# A nanobody against a thioredoxin-like protein from Desulfofundulus

The surface that this nanobody covers on its target, a thioredoxin-like fold domain-containing protein from Desulfofundulus, consists mostly of loops. One is rich in threonine and proline, another presents a leucine between a strand and a helix, and a third offers branched side chains and accessible backbone. All structures and effects on binding described here are computed, and none has been tested experimentally.

Target sequence: MGKRVNILIFGTTPPCQKCLQAEKEARQAAARFPPGEVAVEKQDALSETGQKYGIVITPAVVMNGRVVSAGRLLKEPELVELIRKEMGD

Starting nanobody: QVQLQESGGGLVEAGGSLRLSCLGSGLNLGRYSVGWFRQAPGKEREFVASISPSGSTTNYADSVKGRFTISRDNAKNTVYLQMSSLKPEDTAVYYCAGISGSSRIVWGQGTQVTVSS

Residues are numbered sequentially along each chain, without an antibody numbering scheme. Initially, the binder's CDR1 and CDR2 meet target Thr13 and Pro14, its CDR3 runs along target Val56 to Thr58, and its framework residues Phe37 and Phe47 cover target Leu46 and its neighbors. Each step makes replacements in the template, the best design so far.

## 1. Pro53Ile/Ser103Ile

Binder Pro53 in CDR2 rests on target Pro14, while Ser103 in CDR3 pairs its backbone with that of target Thr58. The variant ranks lower, and the template stays. No reliable complex emerges, so the cause is uncertain; a branched side chain may fit poorly in either loop.

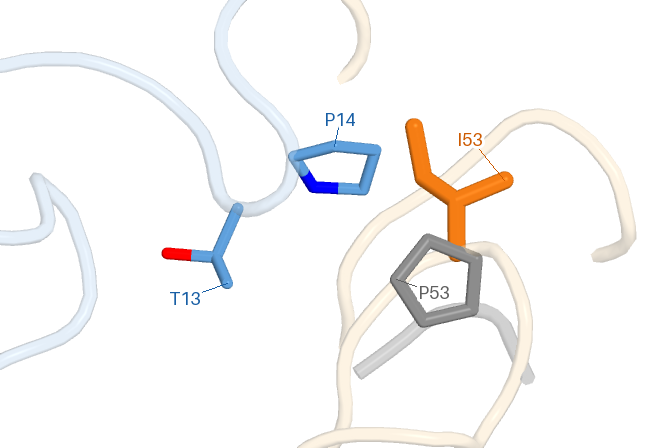
Pro53Ile beside target Thr13 and Pro14, with the old side chain gray, the new one orange and target residues blue. These views use one predicted model apiece and draw its polar contacts as dashes; the text follows the consensus of the predictions, so the two can differ.

## 2. Ser33Leu/Gly101Ser/Ile105Ser

Binder Ser33 and Gly101 form hydrogen bonds with target Thr13 and Thr58, respectively, and Ile105 lies against target Leu46 and Val56. The combination is predicted to be deleterious and is dropped. Its placement on the target is uncertain, but leucine removes a bonding hydroxyl at 33, and serine at 105 probably gives up nonpolar contact.

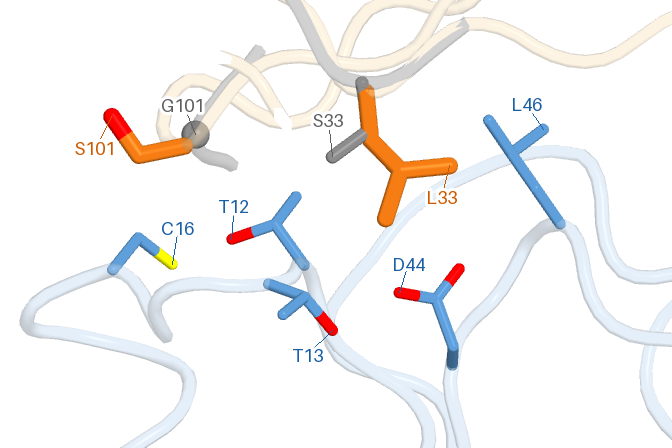
Ser33Leu and Gly101Ser overlaid on the template's pose, with target Thr13, Cys16 and Asp44.

## 3. Pro53Thr/Arg104Asn

In the template, Pro53 contacts target Pro14 and Arg104 contacts target Ile57. Replacing both is predicted to be neutral, so the template is retained. Binder Thr53 only grazes the target, Asn104 still meets Ile57, and binder Ser52 and Thr57 now reach target Thr13. Neither original side chain appears essential, although the new contacts may offset a loss.

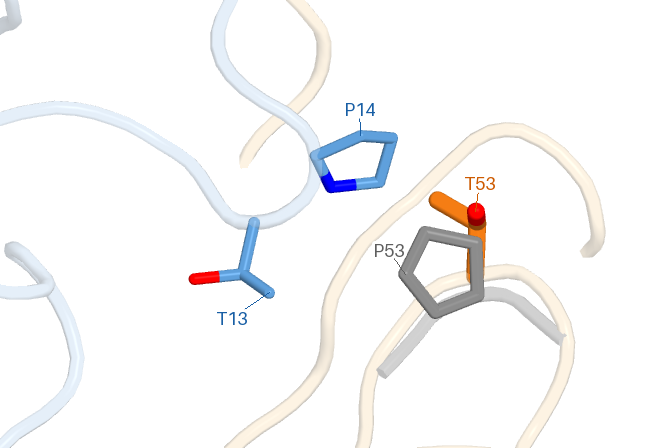
Pro53Thr next to target Thr13 and Pro14.

## 4. Ser33Thr/Ala97Leu/Ile99Thr

Binder Ser33 bonds to the backbone of target Thr13. In CDR3, Ala97 skims target Leu46, and Ile99 sits among target Thr12, Leu46 and Thr58. The variant underperforms badly in silico and is discarded. With no dependable binding geometry, one can only suggest that Leu97 crowds the interface or that the smaller, more polar Thr99 covers Leu46 poorly.

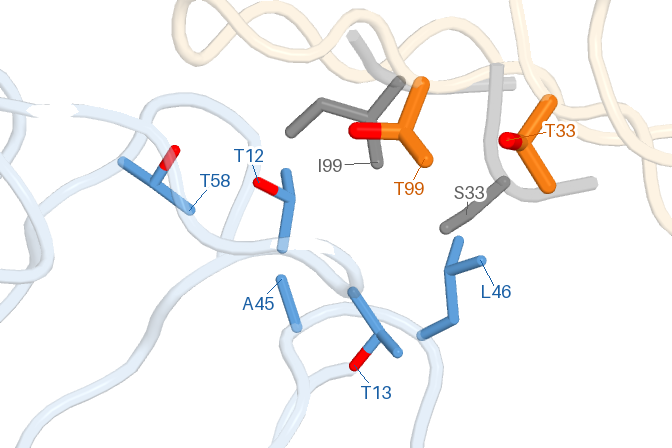
Ile99Thr and Ser33Thr with target Thr12, Thr13, Leu46 and Thr58.

## 5. Ser52Asn/Gly101Asn/Ser103Asp

Binder Ser52 lightly touches target Thr13, and the backbones of Gly101 and Ser103 both bond to target Thr58. These replacements are predicted to impair binding and are not kept. The modeled complex is too uncertain to interpret. Glycine permits backbone angles that most residues disfavor, so losing it could reshape CDR3.

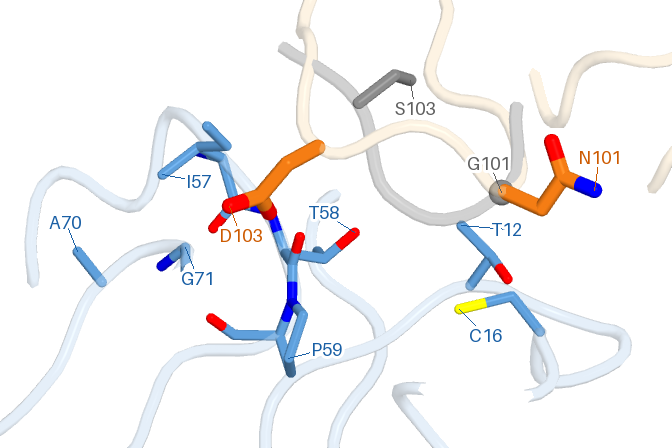
Gly101Asn and Ser103Asp superposed on the template's pose, near target Cys16, Ile57 and Thr58.

## 6. Ser102Lys/Ser103Asp

Binder Ser102 touches target Lys18 and bonds to the backbone of Thr58, the target residue with which Ser103 also pairs. The variant ranks far higher and becomes the template.

Lys102 has no lasting target contact. Asp103 keeps the backbone pairing, adds a hydrogen bond to Thr58 and leans on target Cys16. Binder Ile99 and Gly101 release Thr58, while in CDR1 Tyr32 gains target Thr12, and Ser33 now pairs backbone to backbone with target Thr13 and bonds to target Asp44. The gain may reflect this resettling, along with an acidic group in the vicinity of target Lys18. Asp103 is also present in step 5, so its value seems to depend on the accompanying replacements.

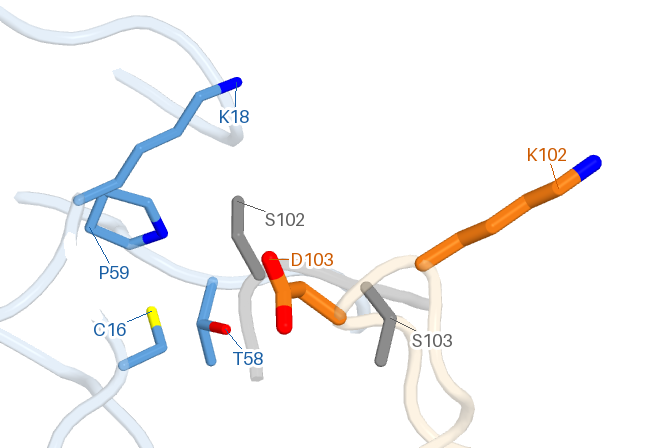
Ser103Asp and Ser102Lys with target Cys16, Lys18, Thr58 and Pro59.

## 7. Ser33Pro/Ile99Phe/Arg104Ile

Binder Ser33 holds target Thr13 and Asp44, Ile99 covers target Thr12 and Leu46, and Arg104 lies on target Ile57. The set is predicted to be severely damaging, leaving the template unchanged. No convincing complex forms in the model. Proline lacks both a hydroxyl and a backbone NH, making it a plausible cause, though the other replacements may contribute.

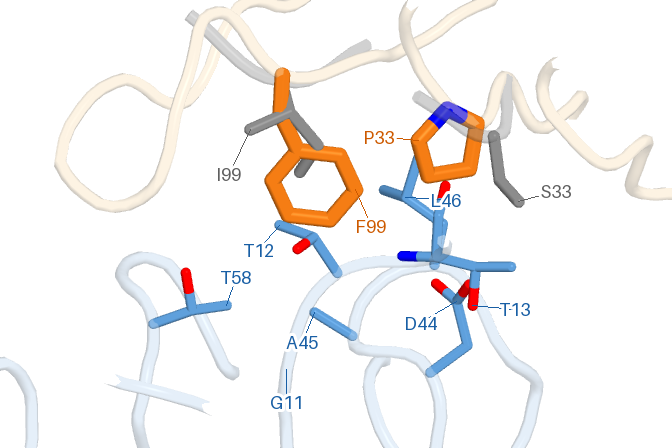
Ile99Phe and Ser33Pro overlaid on the template's pose, with target Thr12, Thr13, Asp44 and Leu46.

## 8. Tyr32Glu/Asp103Arg

Binder Tyr32 lies against target Thr12 and Pro14, and Asp103 engages target Cys16 and Thr58. This pair ranks far lower and is set aside. Glu32 retains Thr12 but loses Pro14. Arg103 preserves the backbone pairing, yet brings its positive charge close to target Lys18. Repulsion there and the missing aromatic ring at 32 could both matter.

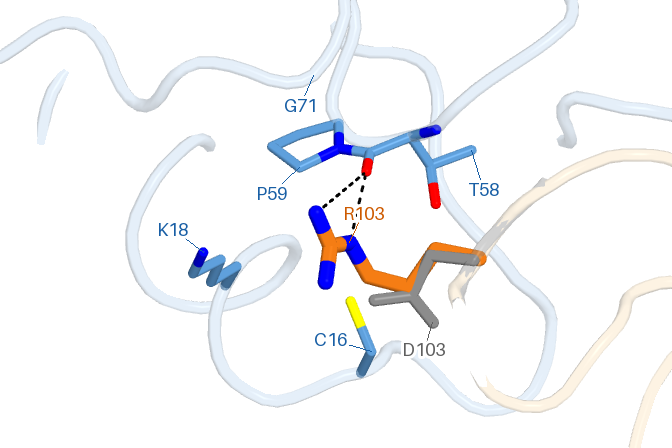
Asp103Arg among target Cys16, Lys18 and Thr58.

## 9. Arg31His/Asp103Tyr/Ile105Met

Binder Arg31 brushes target Thr13 and Pro14, Asp103 meets target Cys16 and Thr58, and Ile105 contacts target Ala45, Leu46 and Val56. Binding is predicted to be greatly impaired, and the template stands. The new contacts cannot be assigned reliably. Tyrosine exchanges a small acid for a bulky ring, and methionine may fit less well than a compact, branched residue.

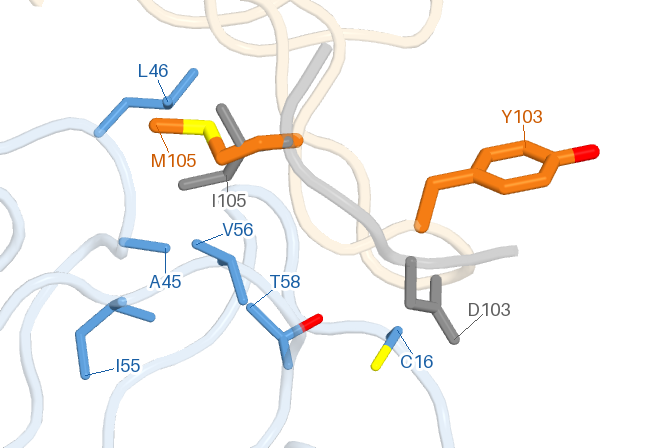
Asp103Tyr and Ile105Met placed on the template's pose, with target Cys16, Leu46, Val56 and Thr58.

## 10. Arg31Tyr/Gly35Ser/Ser50Ala

All three binder residues make only glancing contact, Arg31 with target Thr13 and Pro14, and Gly35 and Ser50 with target Leu46. In silico, the variant underperforms by a wide margin and is dropped. It has no well-defined position on the target, and such faint original contacts do not explain the loss.

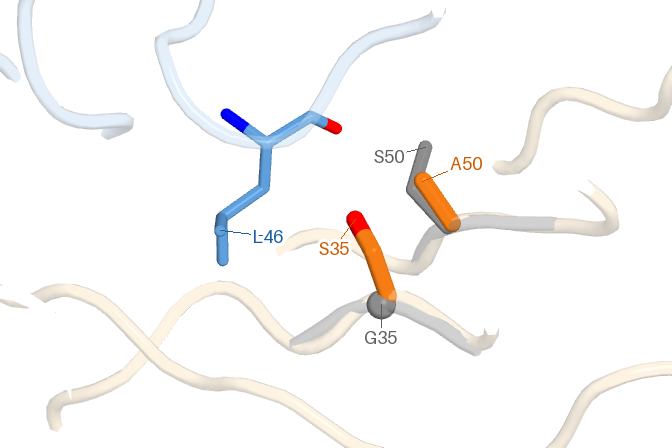
Gly35Ser and Ser50Ala superposed on the template's pose beside target Leu46.

## 11. Ser33His/Ile99Tyr

Binder Ser33 bonds to target Thr13 and Asp44, while Ile99 rests on target Thr12 and Leu46. Together the replacements are predicted to be strongly deleterious, and the template is kept. The model offers no trustworthy arrangement. Because both positions face the same region of the target, two rings may compete for space, or histidine alone may disrupt the serine's bonds.

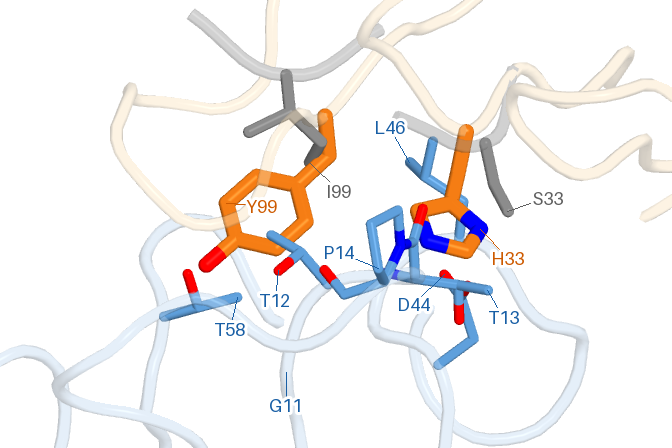
Ile99Tyr and Ser33His overlaid on the template's pose, with target Thr12, Thr13, Asp44 and Leu46.

## 12. Tyr32Asp/Gly98Ser/Ile99Trp

Binder Tyr32 covers target Thr12 and Pro14, Gly98 scarcely reaches target Leu46, and Ile99 contacts both Thr12 and Leu46. The design ranks much lower and is not carried forward. Its binding mode is unresolved. Tryptophan may be too large here, and an acid at 32 accompanies a loss, as in step 8, although neither effect is isolated.

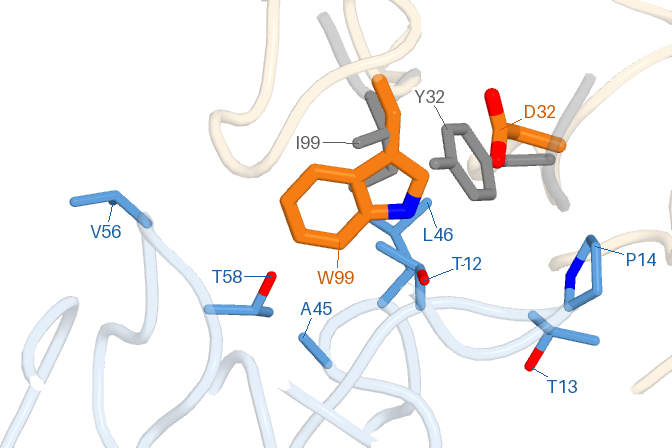
Ile99Trp and Tyr32Asp near target Thr12, Pro14 and Leu46.

## 13. Ile99Tyr/Lys102Asp

Binder Ile99 makes nonpolar contact with target Thr12 and Leu46, whereas Lys102 has no regular partner. The pair is predicted to improve binding, and both replacements enter the template.

Tyr99 lies against target Thr12, Ala45 and Leu46 and forms hydrogen bonds with target Asp44 and the backbone of Gly11, Ala45 and Leu46. Asp102 remains without a steady contact. Tyrosine is therefore the likelier source of the gain: its ring preserves nonpolar cover, while its hydroxyl can satisfy polar groups that isoleucine cannot. This points to His33, alone or combined with tyrosine, as the difficulty in step 11.

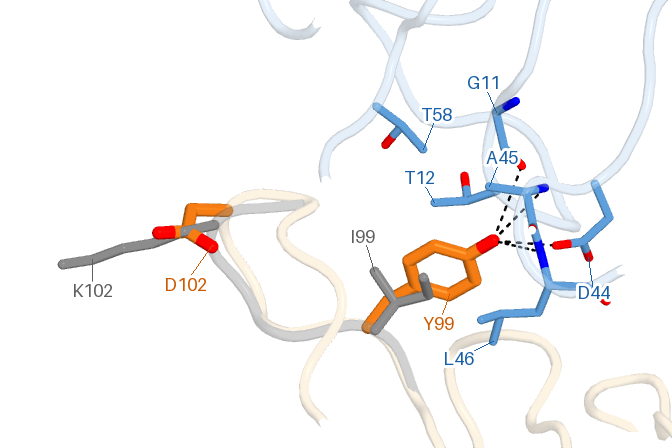
Ile99Tyr and Lys102Asp with target Gly11, Thr12, Asp44, Ala45 and Leu46.

## 14. Tyr32Arg/Ser50Met/Ile105Val

Binder Tyr32 rests on target Thr12 and Pro14, Ser50 hardly reaches target Leu46, and Ile105 touches Leu46 while pairing with the backbone of target Val56. The variant outperforms the template in silico and takes its place.

Arg32 keeps Thr12 and bonds to the backbone of Pro14. Met50 stretches across target Asp44, Leu46 and Ser47, plausibly filling space that serine leaves empty, and Val105 preserves the isoleucine's contacts. Binder Asp103 trades target Cys16 for Thr12 and loses its backbone pairing with target Thr58, though another hydrogen bond remains. The added contacts suggest that positions 32 and 50 share the credit.

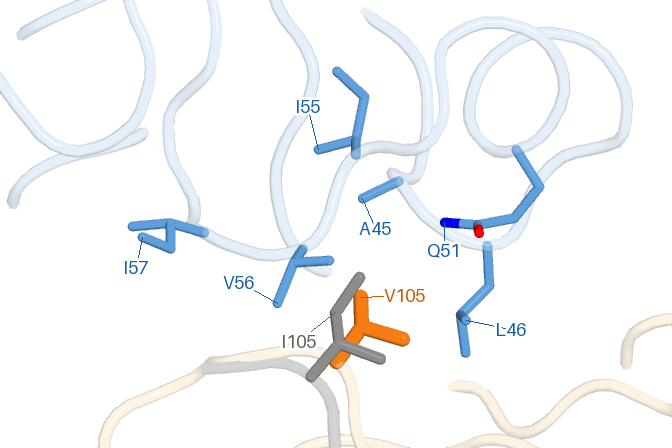
Ile105Val beside target Leu46, Ile55 and Val56.

## 15. Arg32Lys/Gly98Glu

Binder Arg32 engages target Thr12 and Pro14, and Gly98 sits at the fringe of target Leu46. The change is predicted to be highly damaging and is rejected. Lys32 reproduces the arginine's contacts, and Glu98 adds none. Binder Asp103 regains its pairing with target Thr58 but leaves Thr12, Tyr99 loses its bond to target Gly11, and Arg104 leaves target Ile57. This pattern suggests that glutamate in place of glycine distorts CDR3.

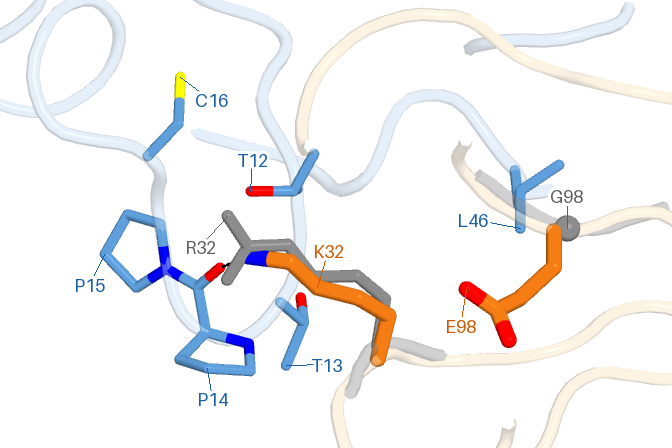
Arg32Lys and Gly98Glu with target Thr12, Pro14 and Leu46.

## 16. Ser33Leu/Val105Trp

Binder Ser33 links target Thr13 and Asp44, and Val105 fits against target Leu46 and Val56. The variant ranks far lower, so the template holds. No credible complex is available for comparison, but leucine cannot supply a side-chain hydrogen bond, and tryptophan probably overfills a site that accepts valine or isoleucine.

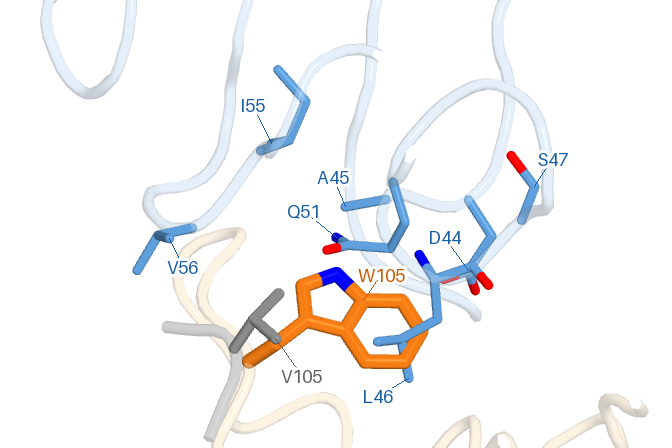
Val105Trp overlaid on the template's pose, among target Leu46, Gln51, Ile55 and Val56.

## 17. Ser33Arg/Gly35Asp/Pro53Asp

Binder Ser33 bonds to target Thr13 and Asp44, Gly35 grazes target Leu46, and Pro53 now rests on Thr13. The replacements are predicted to impair binding sharply and are not adopted. Arg33 forms a salt bridge with Asp44 but loses the backbone pairing with Thr13, and binder Arg32 loses target Thr12 and Pro14. Asp53 meets Pro14, while Asp35 stays marginal to Leu46. The salt bridge apparently cannot offset a disturbed CDR1, or perhaps a charge placed near leucine.

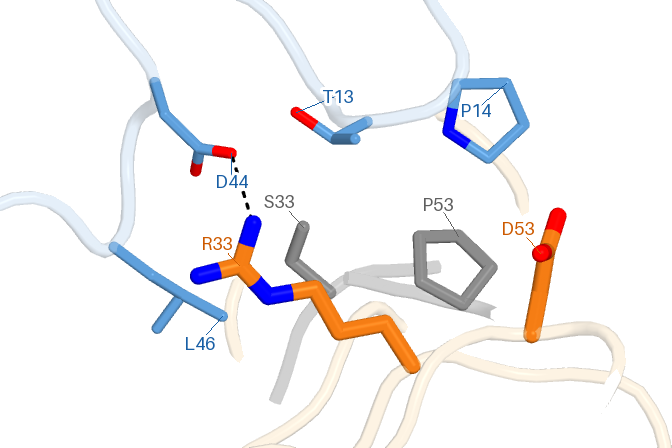
Ser33Arg and Pro53Asp with target Thr13, Pro14 and Asp44.

## The resulting design and what the target favors

The best design comes from step 14 and ranks far higher than the starting nanobody. It carries Tyr32Arg/Ser50Met/Ile99Tyr/Ser102Asp/Ser103Asp/Ile105Val, and its interface is predicted with confidence.

Final sequence: QVQLQESGGGLVEAGGSLRLSCLGSGLNLGRRSVGWFRQAPGKEREFVAMISPSGSTTNYADSVKGRFTISRDNAKNTVYLQMSSLKPEDTAVYYCAGYSGDDRVVWGQGTQVTVSS

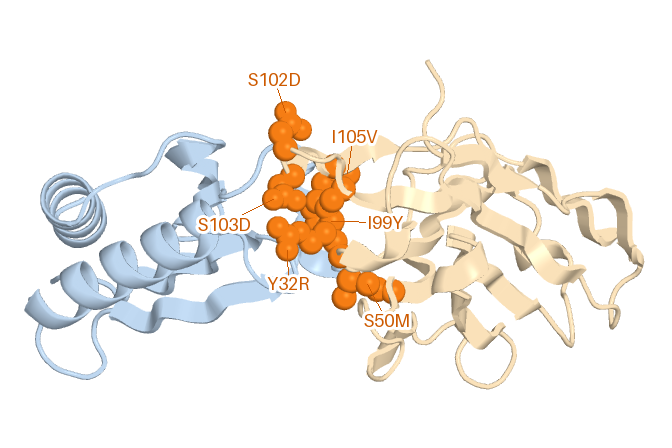
The final complex, with the target pale blue, the binder pale orange and side chains that differ from the start as orange spheres.

The predictions favor a binder that surrounds target Leu46 with nonpolar surface, supplied here by Phe37, Met50, Tyr99 and a compact, branched valine or isoleucine at 105. Tyrosine appears to suit position 99 because it also bonds to target Asp44 and the nearby backbone. Framework Phe47 and Trp107 extend the cover over target Ser47, Glu48 and Gln51.

On either side, the models favor hydrogen bonds to the target's loops. A small serine at binder position 33 joins Thr13 and Asp44, a long donor at 32 reaches Pro14, and the backbones of Asp103 and Val105 hold Thr58 and Val56. Binder positions 53, 102 and 104 seem more permissive.

The predictions disfavor replacing binder Ser33, giving side chains to Gly35, Gly98 or Gly101, and introducing an acid at 32, a bulky residue at 105 or a positive charge at 103 near target Lys18. Since every step combines replacements, each of these preferences remains an inference.